Designing a minibinder for a Niabella beijingensis lipocalin

How does a small protein hold a surface that mixes charges, hydroxyl groups and nonpolar patches across strands and loops? Covering a polar group costs it its water, so the binder must offer a partner in exchange while also fitting the greasy parts. Our target, a lipocalin family protein from Niabella beijingensis, poses this problem to a 93-residue minibinder.

Target sequence: MNIYNNTMMIKKSLLSLSLVFIFFGCKKEADVADLLIGKWNYSARSYLVGVDKREQKEATDCTKKSFMELAAGGTFHRESYGDEVPNTGCQLSISDLKSYQYDAASKRLILTGGKSKENYKVISISKSKLVLQKLDEDGTLPPGELEYTYIR

Starting binder: MKVEGKLSDGSIMKLFDVEAEDEGYEFLIHFIKDGRSFMFFVLITKDGSVKDAYAVYSDKDKNTIIRVPTSEFTDEELQLVINVAEKALKKLQ

Computed backbone of the complex, before any changes:
């Protein structure tokens, strides 16, 4: 008597399809969160100046030293550099330590520290380039549609 | 950081962003007036000298104007923008 277990409601091909769907979904969302981790060097910012027209300001030799660093444990560290007075050299002007969270559904990078909150939309990300759009704390997009470009 | 200022009518100007620049700090200050959204850009040296200040507004249709004449703002509004930027500068130092 061949057992009723040969009805095998769980066929190999059906299980394979389920695993493929789960694998693709998880990989896609984890890739952005994983890609965010690390040190990102400031490269440029841009803003809207007309209908679909943006101006870009490239980092200088000094402001290129600026960075943000996202640790796997949720710590965010940012340093910004400037050279306001010639012959004094490039100096640290801003240092900031916060927590971050990434929400994959909305593509939002949220920074928190004390009572302050920064809200960014991840416009694009690769292994070497990150473009963030800064939003108001409540998630609205204010004038200028400010974007930051980072590289590594 | 969180920095803001209030006008006598209760409306609020908020620090949106600060950047280190080779000329000092650039502060972006957001203000909504009469249903229009403005962004002030204020460039201040580390010793407090205002090097440049201007505003832009969002035109959702077309012809976004980069600069807005100061006549669009009251003296109280213009002074508050500078005060918010100066308050933010003090917190950085």
């Amino acid at each position: 008597m061949n057992i009723y277990n040969n009805t095998m409601m769980i066929k190999k091909s059906l299980l394979s399809l389920s695993l493929v769907f789960i694998f693709f979904g998880c990989k896609k969302e984890a890739d952005v969160a994983d890609l965010l981790i690390g040190k990102w060097n400031y490269s440029a910012r841009s803003y809207l100046v007309g209908v679909d027209k943006r101006e870009q300001k490239e980092a200088t030799d000094c402001t290129k030293k600026s960075f943000m660093e996202l640790a796997a444990g949720g710590t965010f560290h940012r340093e910004s550099y400037g050279d306001e007075v010639p012959n004094t050299g490039c100096q640290l002007s801003i240092s900031d330590l916060k927590s971050y969270q990434y929400d994959a559904a909305s593509k939002r990078l949220i920074l928190t520290g004390g009572k302050s909150k920064e809200n960014y939309k991840v416009i694009s990300i690769s292994k070497s380039k990150l473009v963030l759009q800064k939003l108001d704390e409540d998630g609205t997009l204010p004038p200028g549609e400010l974007e930051y470009t980072y590289i590594r | 950081m969180k920095v803001e200022g209030k006008l006598s009518d209760g409306s609020i100007m908020k620090l949106f962003d600060v950047e280190a620049e080779d000329e000092g700090y650039e502060f972006l200050i957001h203000f909504i007036k009469d249903g229009r959204s403005f962004m002030f850009f204020v460039l201040i040296t580390k010793d407090g000298s205002v090097k440049d200040a201007y505003a832009v507004y969002s035109d959702k249709d077309k012809n976004t104007i980069i600069r807005v004449p100061t006549s669009e703002f009251t003296d109280e509004e213009l002074q508050l923008v500078i005060n918010v930027a100066e308050k933010a500068l003090k917190k950085l130092q």

Nothing here is measured: the structures and the effects on binding are all computational predictions. Substitutions are always in the binder, and each mutant is compared with the parent sequence, the best design up to that point.

Do M1I, D22V and E23D make this binder stickier? Prediction: no, far less sticky. The binder's loop residue Asp22 normally hydrogen-bonds to target Thr60 and the backbone of target Asp83, and pairs backbones with target Glu84. Its Met1 and Glu23 only graze the target. The mutant finds no reliable pose, so the cause cannot be traced.

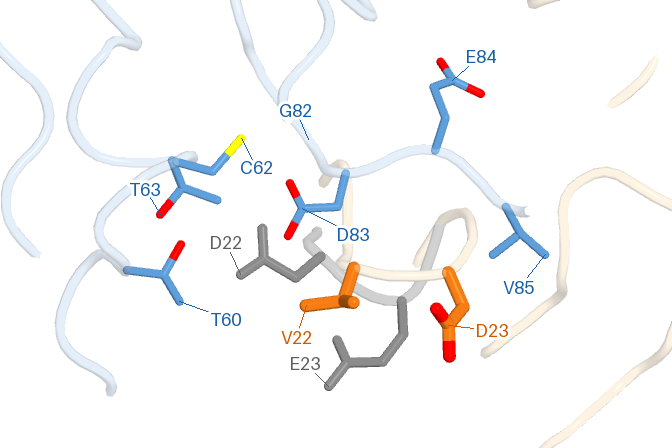
D22V and E23D near target Thr60, Asp83 and Glu84, with old side chains gray, new ones orange and target residues blue. Only one of the repeated predictions is pictured each time, with dashes for its possible hydrogen bonds; only those that persist from model to model count as bonds in the text.

What is the expected effect of D22H alone? Prediction: greatly diminished binding. The binder's His22 keeps the backbone bond to target Glu84 but loses the hydrogen bonds to target Thr60 and Asp83. The ring probably cannot reproduce aspartate's compact bonding geometry.

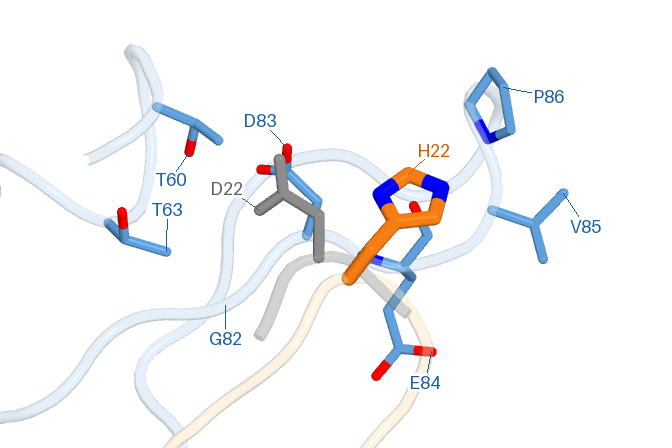
D22H beside target Thr60, Asp83 and Glu84.

Do F16Y and L28F help the binder stick? Prediction: no, they make binding much worse. The binder's Phe16, on strand 2, lies against target Lys134, Leu135, Asp136 and Pro142. Tyrosine keeps these contacts and adds a hydrogen bond to that lysine's backbone. On binder strand 3, Phe28 rests on target Arg45 and Leu146, which leucine only brushes. These added contacts do not explain the loss.

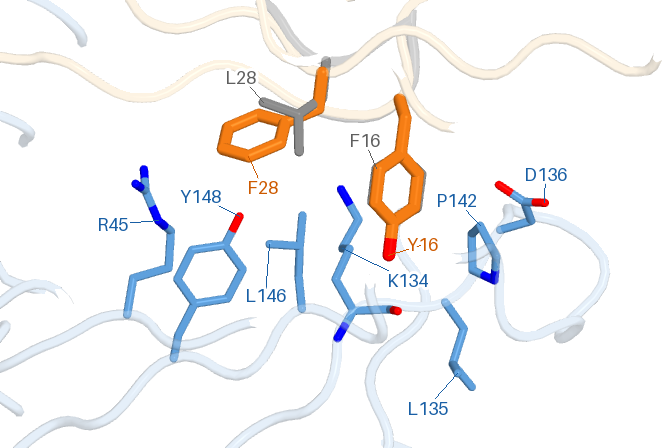
F16Y and L28F among target Arg45, Lys134, Pro142 and Leu146.

True or false: the mutant with D22K, E23W and Y57D binds about as well as the parent sequence? Prediction: false, it binds far worse. Neither Lys22 nor Trp23 of the binder holds a steady contact, and its Glu21 loses a salt bridge to target Arg45. Binder position 57 skims target Pro143 either way, which suggests the trouble lies in the altered loop.

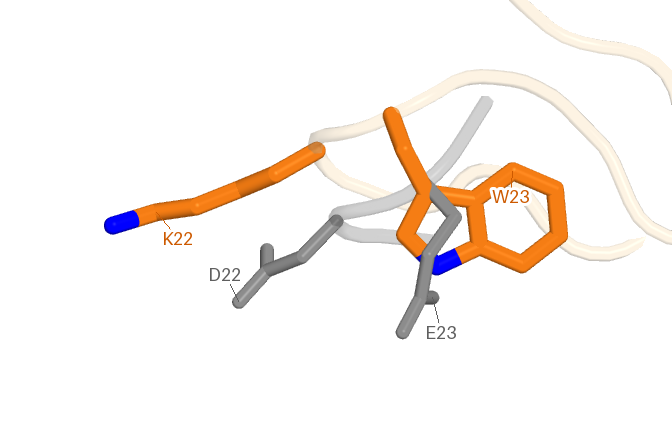
D22K and E23W, with the old binder laid onto the new pose and no target residue near enough to draw.

Do D22N and F38L make the binder stickier? Prediction: no, far less sticky. Asparagine is nearly aspartate's shape, yet the binder's Asn22 loses the hydrogen bonds and only brushes target Thr60, Asp83 and Glu84. Binder position 38 grazes target Pro143 before and after. The carboxylate itself may matter, though the second substitution clouds that inference.

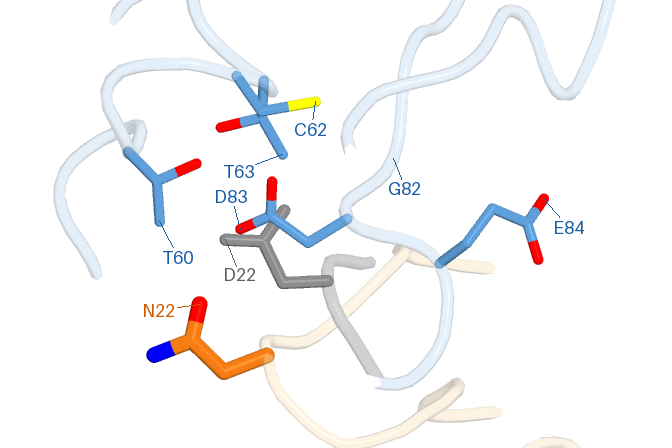
D22N near target Thr60, Asp83 and Glu84.

What should we expect from A20E, L28Q and K46I? Prediction: greatly diminished binding, with no dependable pose. In the parent sequence, Ala20 sits against target Ser80, Leu28 brushes target Arg45 and Leu146, and Lys46 hydrogen-bonds to target Glu84 and Ser93. Crowding at the alanine or losing the lysine's side-chain bond could each contribute.

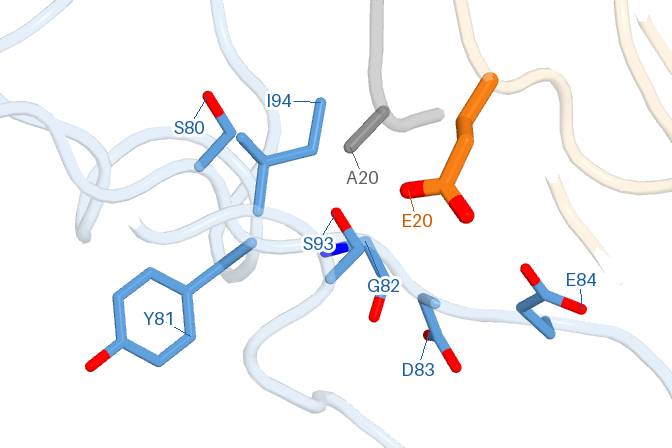
A20E near target Ser80, Tyr81 and Gly82.

Do S37M and T64Q improve the hold? Prediction: no, they make binding worse. Methionine on binder strand 4 touches target Pro143 just as serine does. On strand 6, glutamine gives up threonine's contact with target Gly50 and only grazes target Val51. The binder's His30 also leaves target Pro142, suggesting a looser fit.

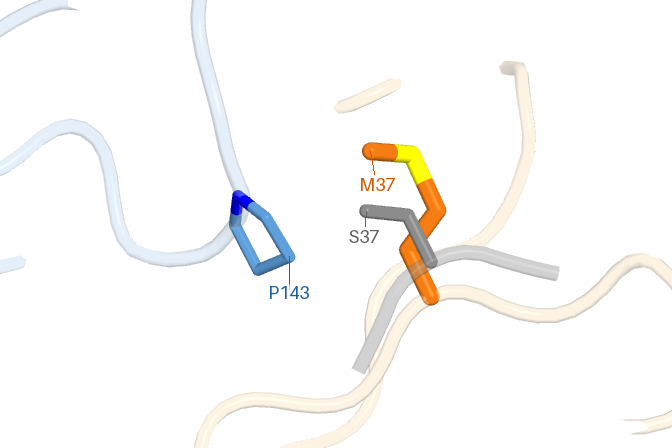
S37M beside target Pro143.

Claim: D22L, L28M and I66K leave binding about equal. True or false? Prediction: false, the mutant binds far worse. The binder's Met28 reaches target Leu146, and position 66 has no steady contact before or after. Its Leu22, whose side chain cannot hydrogen-bond, merely brushes target Asp83 and Glu84, making it the likeliest cause.

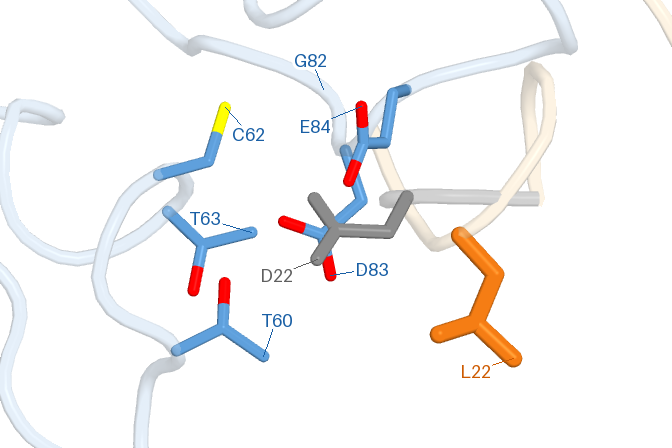
D22L near target Thr60, Asp83 and Glu84.

Does D22E make the binder stickier? Prediction: no, far less sticky. The charge is unchanged and the side chain just one carbon longer, yet the binder's Glu22 loses all of aspartate's hydrogen bonds and only grazes target Val85. Charge alone is apparently not enough, and reach seems to matter too.

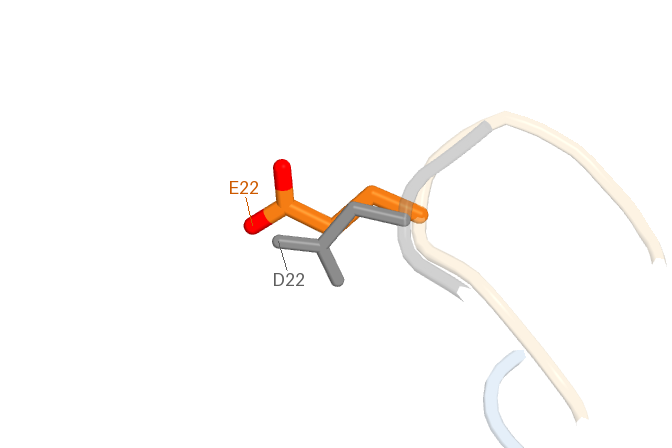
D22E, with the old binder laid onto the new pose and no target residue within drawing range.

What is the expected effect of I65V and I66D? Prediction: enhanced binding. Neither isoleucine on binder strand 6 touches the target steadily, nor does the new valine. The binder's Asp66 now meets target Val49, and its Thr64 meets target Leu48. The strand may settle better, despite the aspartate's proximity to the like charge of target Glu55. Both substitutions enter the parent sequence.

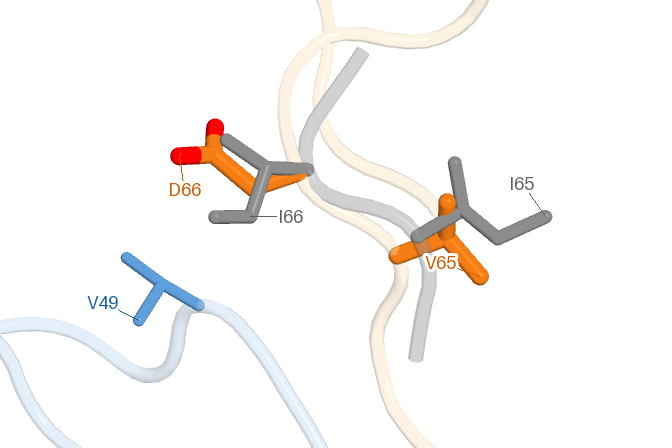
I65V and I66D beside target Val49.

Do A20M, F41V and N63I help the binder stick? Prediction: no, they make binding worse. The binder's Met20 trades target Ser80 and Tyr81 for Gly82 and Asp83, and its Asp22 loses the bond to target Thr60. Its Val41 only brushes target Tyr47, which phenylalanine rests on. New contacts from binder Ile63 to target Leu48 and Gly50 apparently do not compensate.

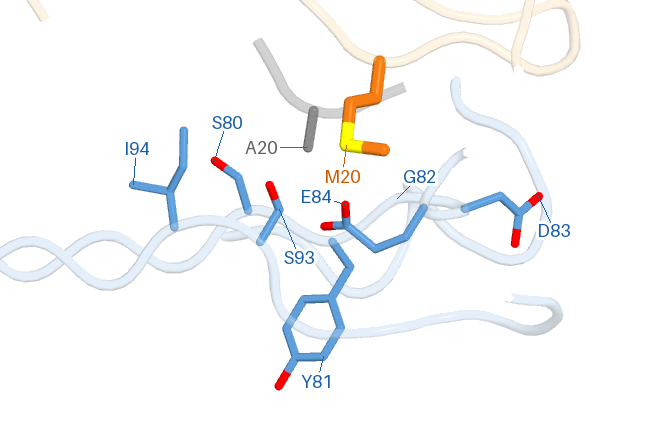
A20M near target Ser80, Tyr81, Gly82 and Asp83.

True or false: with D22Y and M39F, binding stays about equal? Prediction: false, it is far worse, and no convincing pose emerges. Large rings replace both the aspartate bonded to target Thr60 and the flexible methionine on target Pro142. The earlier single substitutions cast suspicion on binder position 22, without clearing position 39.

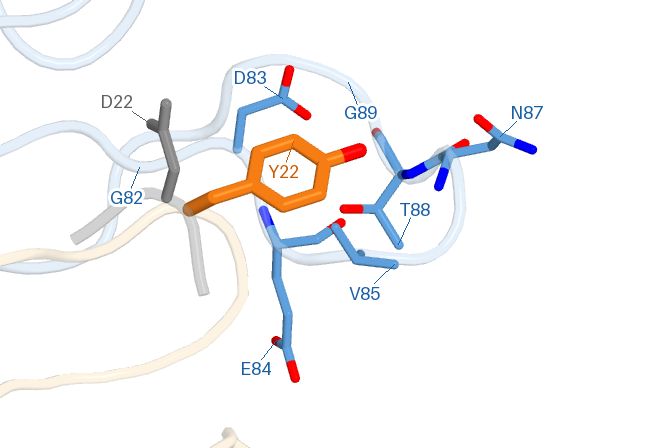
D22Y near target Asp83, Glu84 and Val85, with the mutant laid onto the earlier design's pose.

Do F16Y, D17M and F41L make the binder stickier? Prediction: no, far less sticky. The binder's Tyr16 hydrogen-bonds to the backbone of target Lys134 and Leu135, and its Leu41 still meets target Tyr47. Its Met17, however, forfeits aspartate's salt bridge to target Lys134 and hydrogen bond to target Tyr148. That loss is a plausible cause, though F16Y now appears in two poorly predicted mutants.

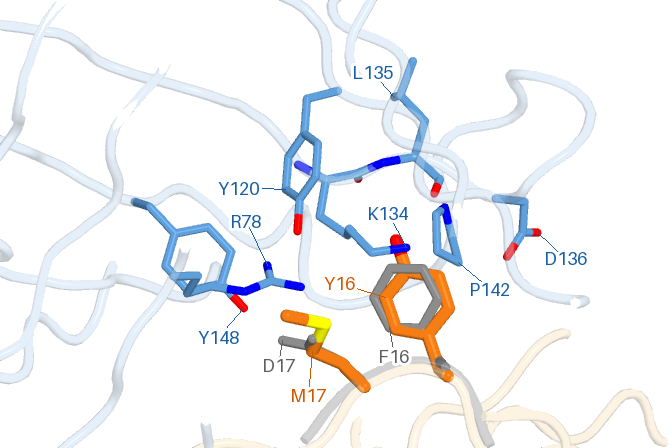
F16Y and D17M near target Lys134, Leu135 and Tyr148.

What should we expect from E19Q? Prediction: enhanced binding. Glutamate on binder strand 2 only skims target Arg45, Ser80, Ile94 and Tyr148, whereas glutamine lies against that tyrosine and hydrogen-bonds to it. The binder's Phe16 and Asp17 also reach target Leu146. A neutral amide is probably cheaper to cover than a poorly paired charge. E19Q joins the parent sequence.

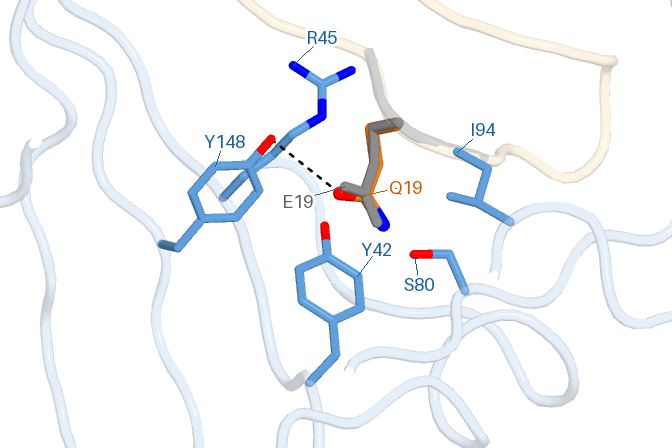
E19Q among target Arg45, Ser80, Ile94 and Tyr148.

Do L28F, S37E and V56I improve the hold? Prediction: yes, they improve binding. The binder's Phe28 presses on target Arg45 and Leu146, while Ile56, on its strand 5, firms up valine's faint contacts with target Val49 and Gly144. Its Glu37 retains serine's contact with target Pro143. Fuller packing may outweigh the loss of binder Gln19's hydrogen bond, though no substitution earns the credit alone. All three are carried forward.

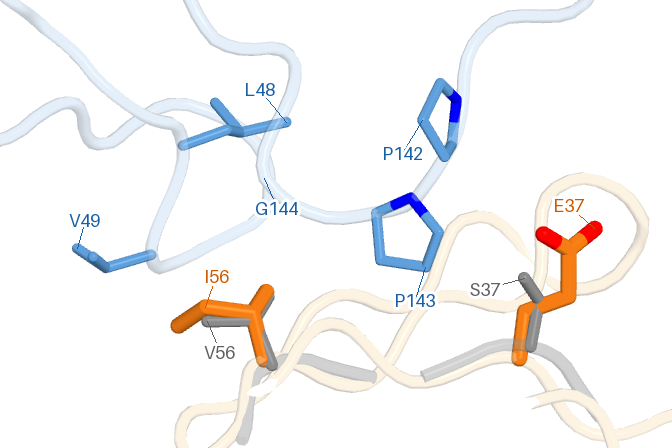
V56I and S37E near target Val49, Pro143 and Gly144.

Claim: F16P and N63F leave binding about equal. True or false? Prediction: false, the mutant binds far worse. The binder's Pro16 makes a backbone bond to target Lys134 but abandons the patch that phenylalanine covers, and its Asp17 loses the salt bridge. Proline may also distort the strand. At binder position 63, phenylalanine only grazes target Val51, where asparagine sits more closely.

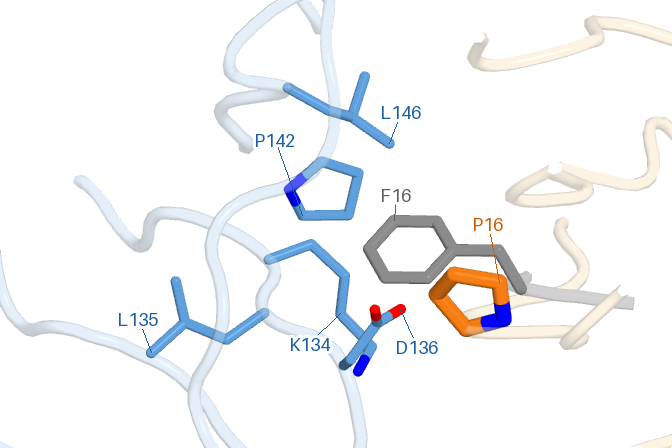
F16P beside target Lys134, Leu135, Asp136, Pro142 and Leu146.

Do F16M and Y25E make the binder stickier? Prediction: no, far less sticky. The binder's Met16 keeps only target Asp136 from the ring's patch, and its Asp17 again loses the salt bridge. On binder strand 3, Glu25 hydrogen-bonds to target Ser93 but gives up tyrosine's packing there and on target Ile94. Losing two broad aromatic faces probably explains the drop.

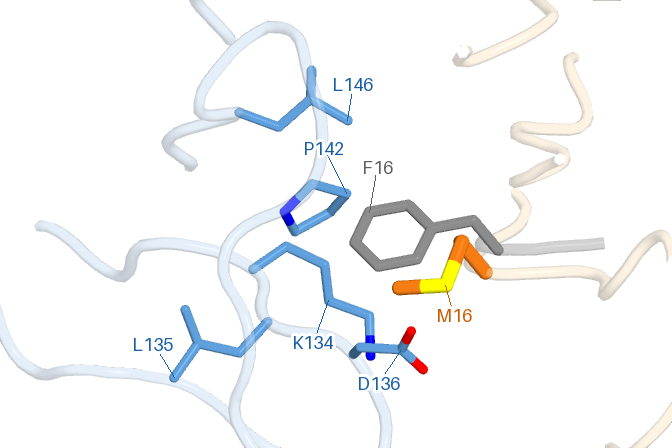
F16M beside target Lys134, Asp136, Pro142 and Leu146.

What is the expected effect of M39N? Prediction: essentially none. Asparagine on binder strand 4 keeps methionine's contacts with target Pro142 and Pro143 and adds a hydrogen bond to the latter's backbone, while binder Lys60 loses its bond to target Leu141. The changes may cancel, and the parent sequence keeps methionine.

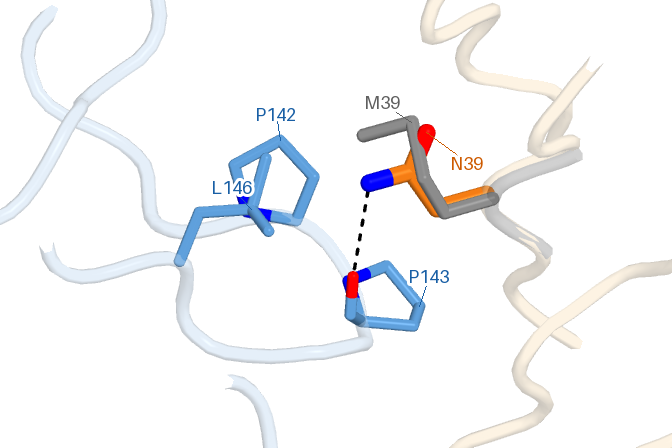
M39N near target Pro142, Pro143 and Leu146.

The best design overall carries E19Q, L28F, S37E, V56I, I65V and I66D. It is predicted to bind far better than the start, with a confidently modelled interface.

Final binder: MKVEGKLSDGSIMKLFDVQAEDEGYEFFIHFIKDGREFMFFVLITKDGSVKDAYAIYSDKDKNTVDRVPTSEFTDEELQLVINVAEKALKKLQ

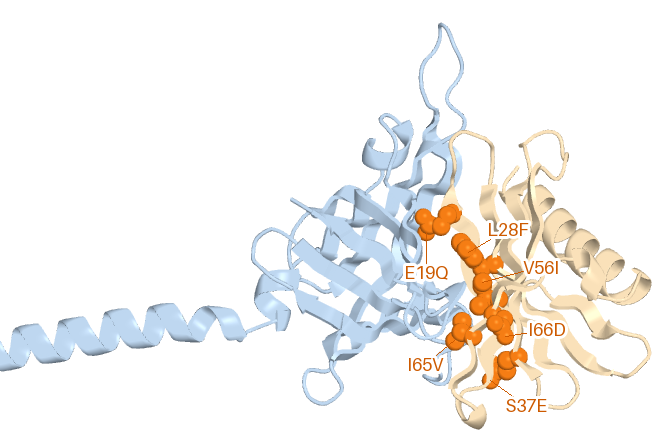
The final complex, with the target pale blue, the binder pale orange and the side chains that differ from the start as orange spheres.

So what does this target want? The predictions most clearly favor aspartate at binder position 22, hydrogen-bonded to target Thr60. Every mutant that replaces it fares far worse, including histidine and glutamate tried alone. They also favor neutral glutamine over glutamate at 19, although its hydrogen bond does not persist in the final model.

The remaining preferences come from combined substitutions and are less certain. The predictions favor phenylalanine at binder position 16 over the patch from target Lys134 to Leu146, aspartate at 17 paired with that lysine, small alanine at 20, and aromatic rings at 25, 28 and 41. Binder Ile56 and Val65 supply branched nonpolar packing around target Val49, while position 39 accepts methionine or asparagine. The final model also pairs binder Glu21 and Glu26 with target Arg45. The predictions argue against disturbing the loop at 22, removing those rings or breaking paired charges, and they warn that an added hydrogen bond need not mean tighter binding.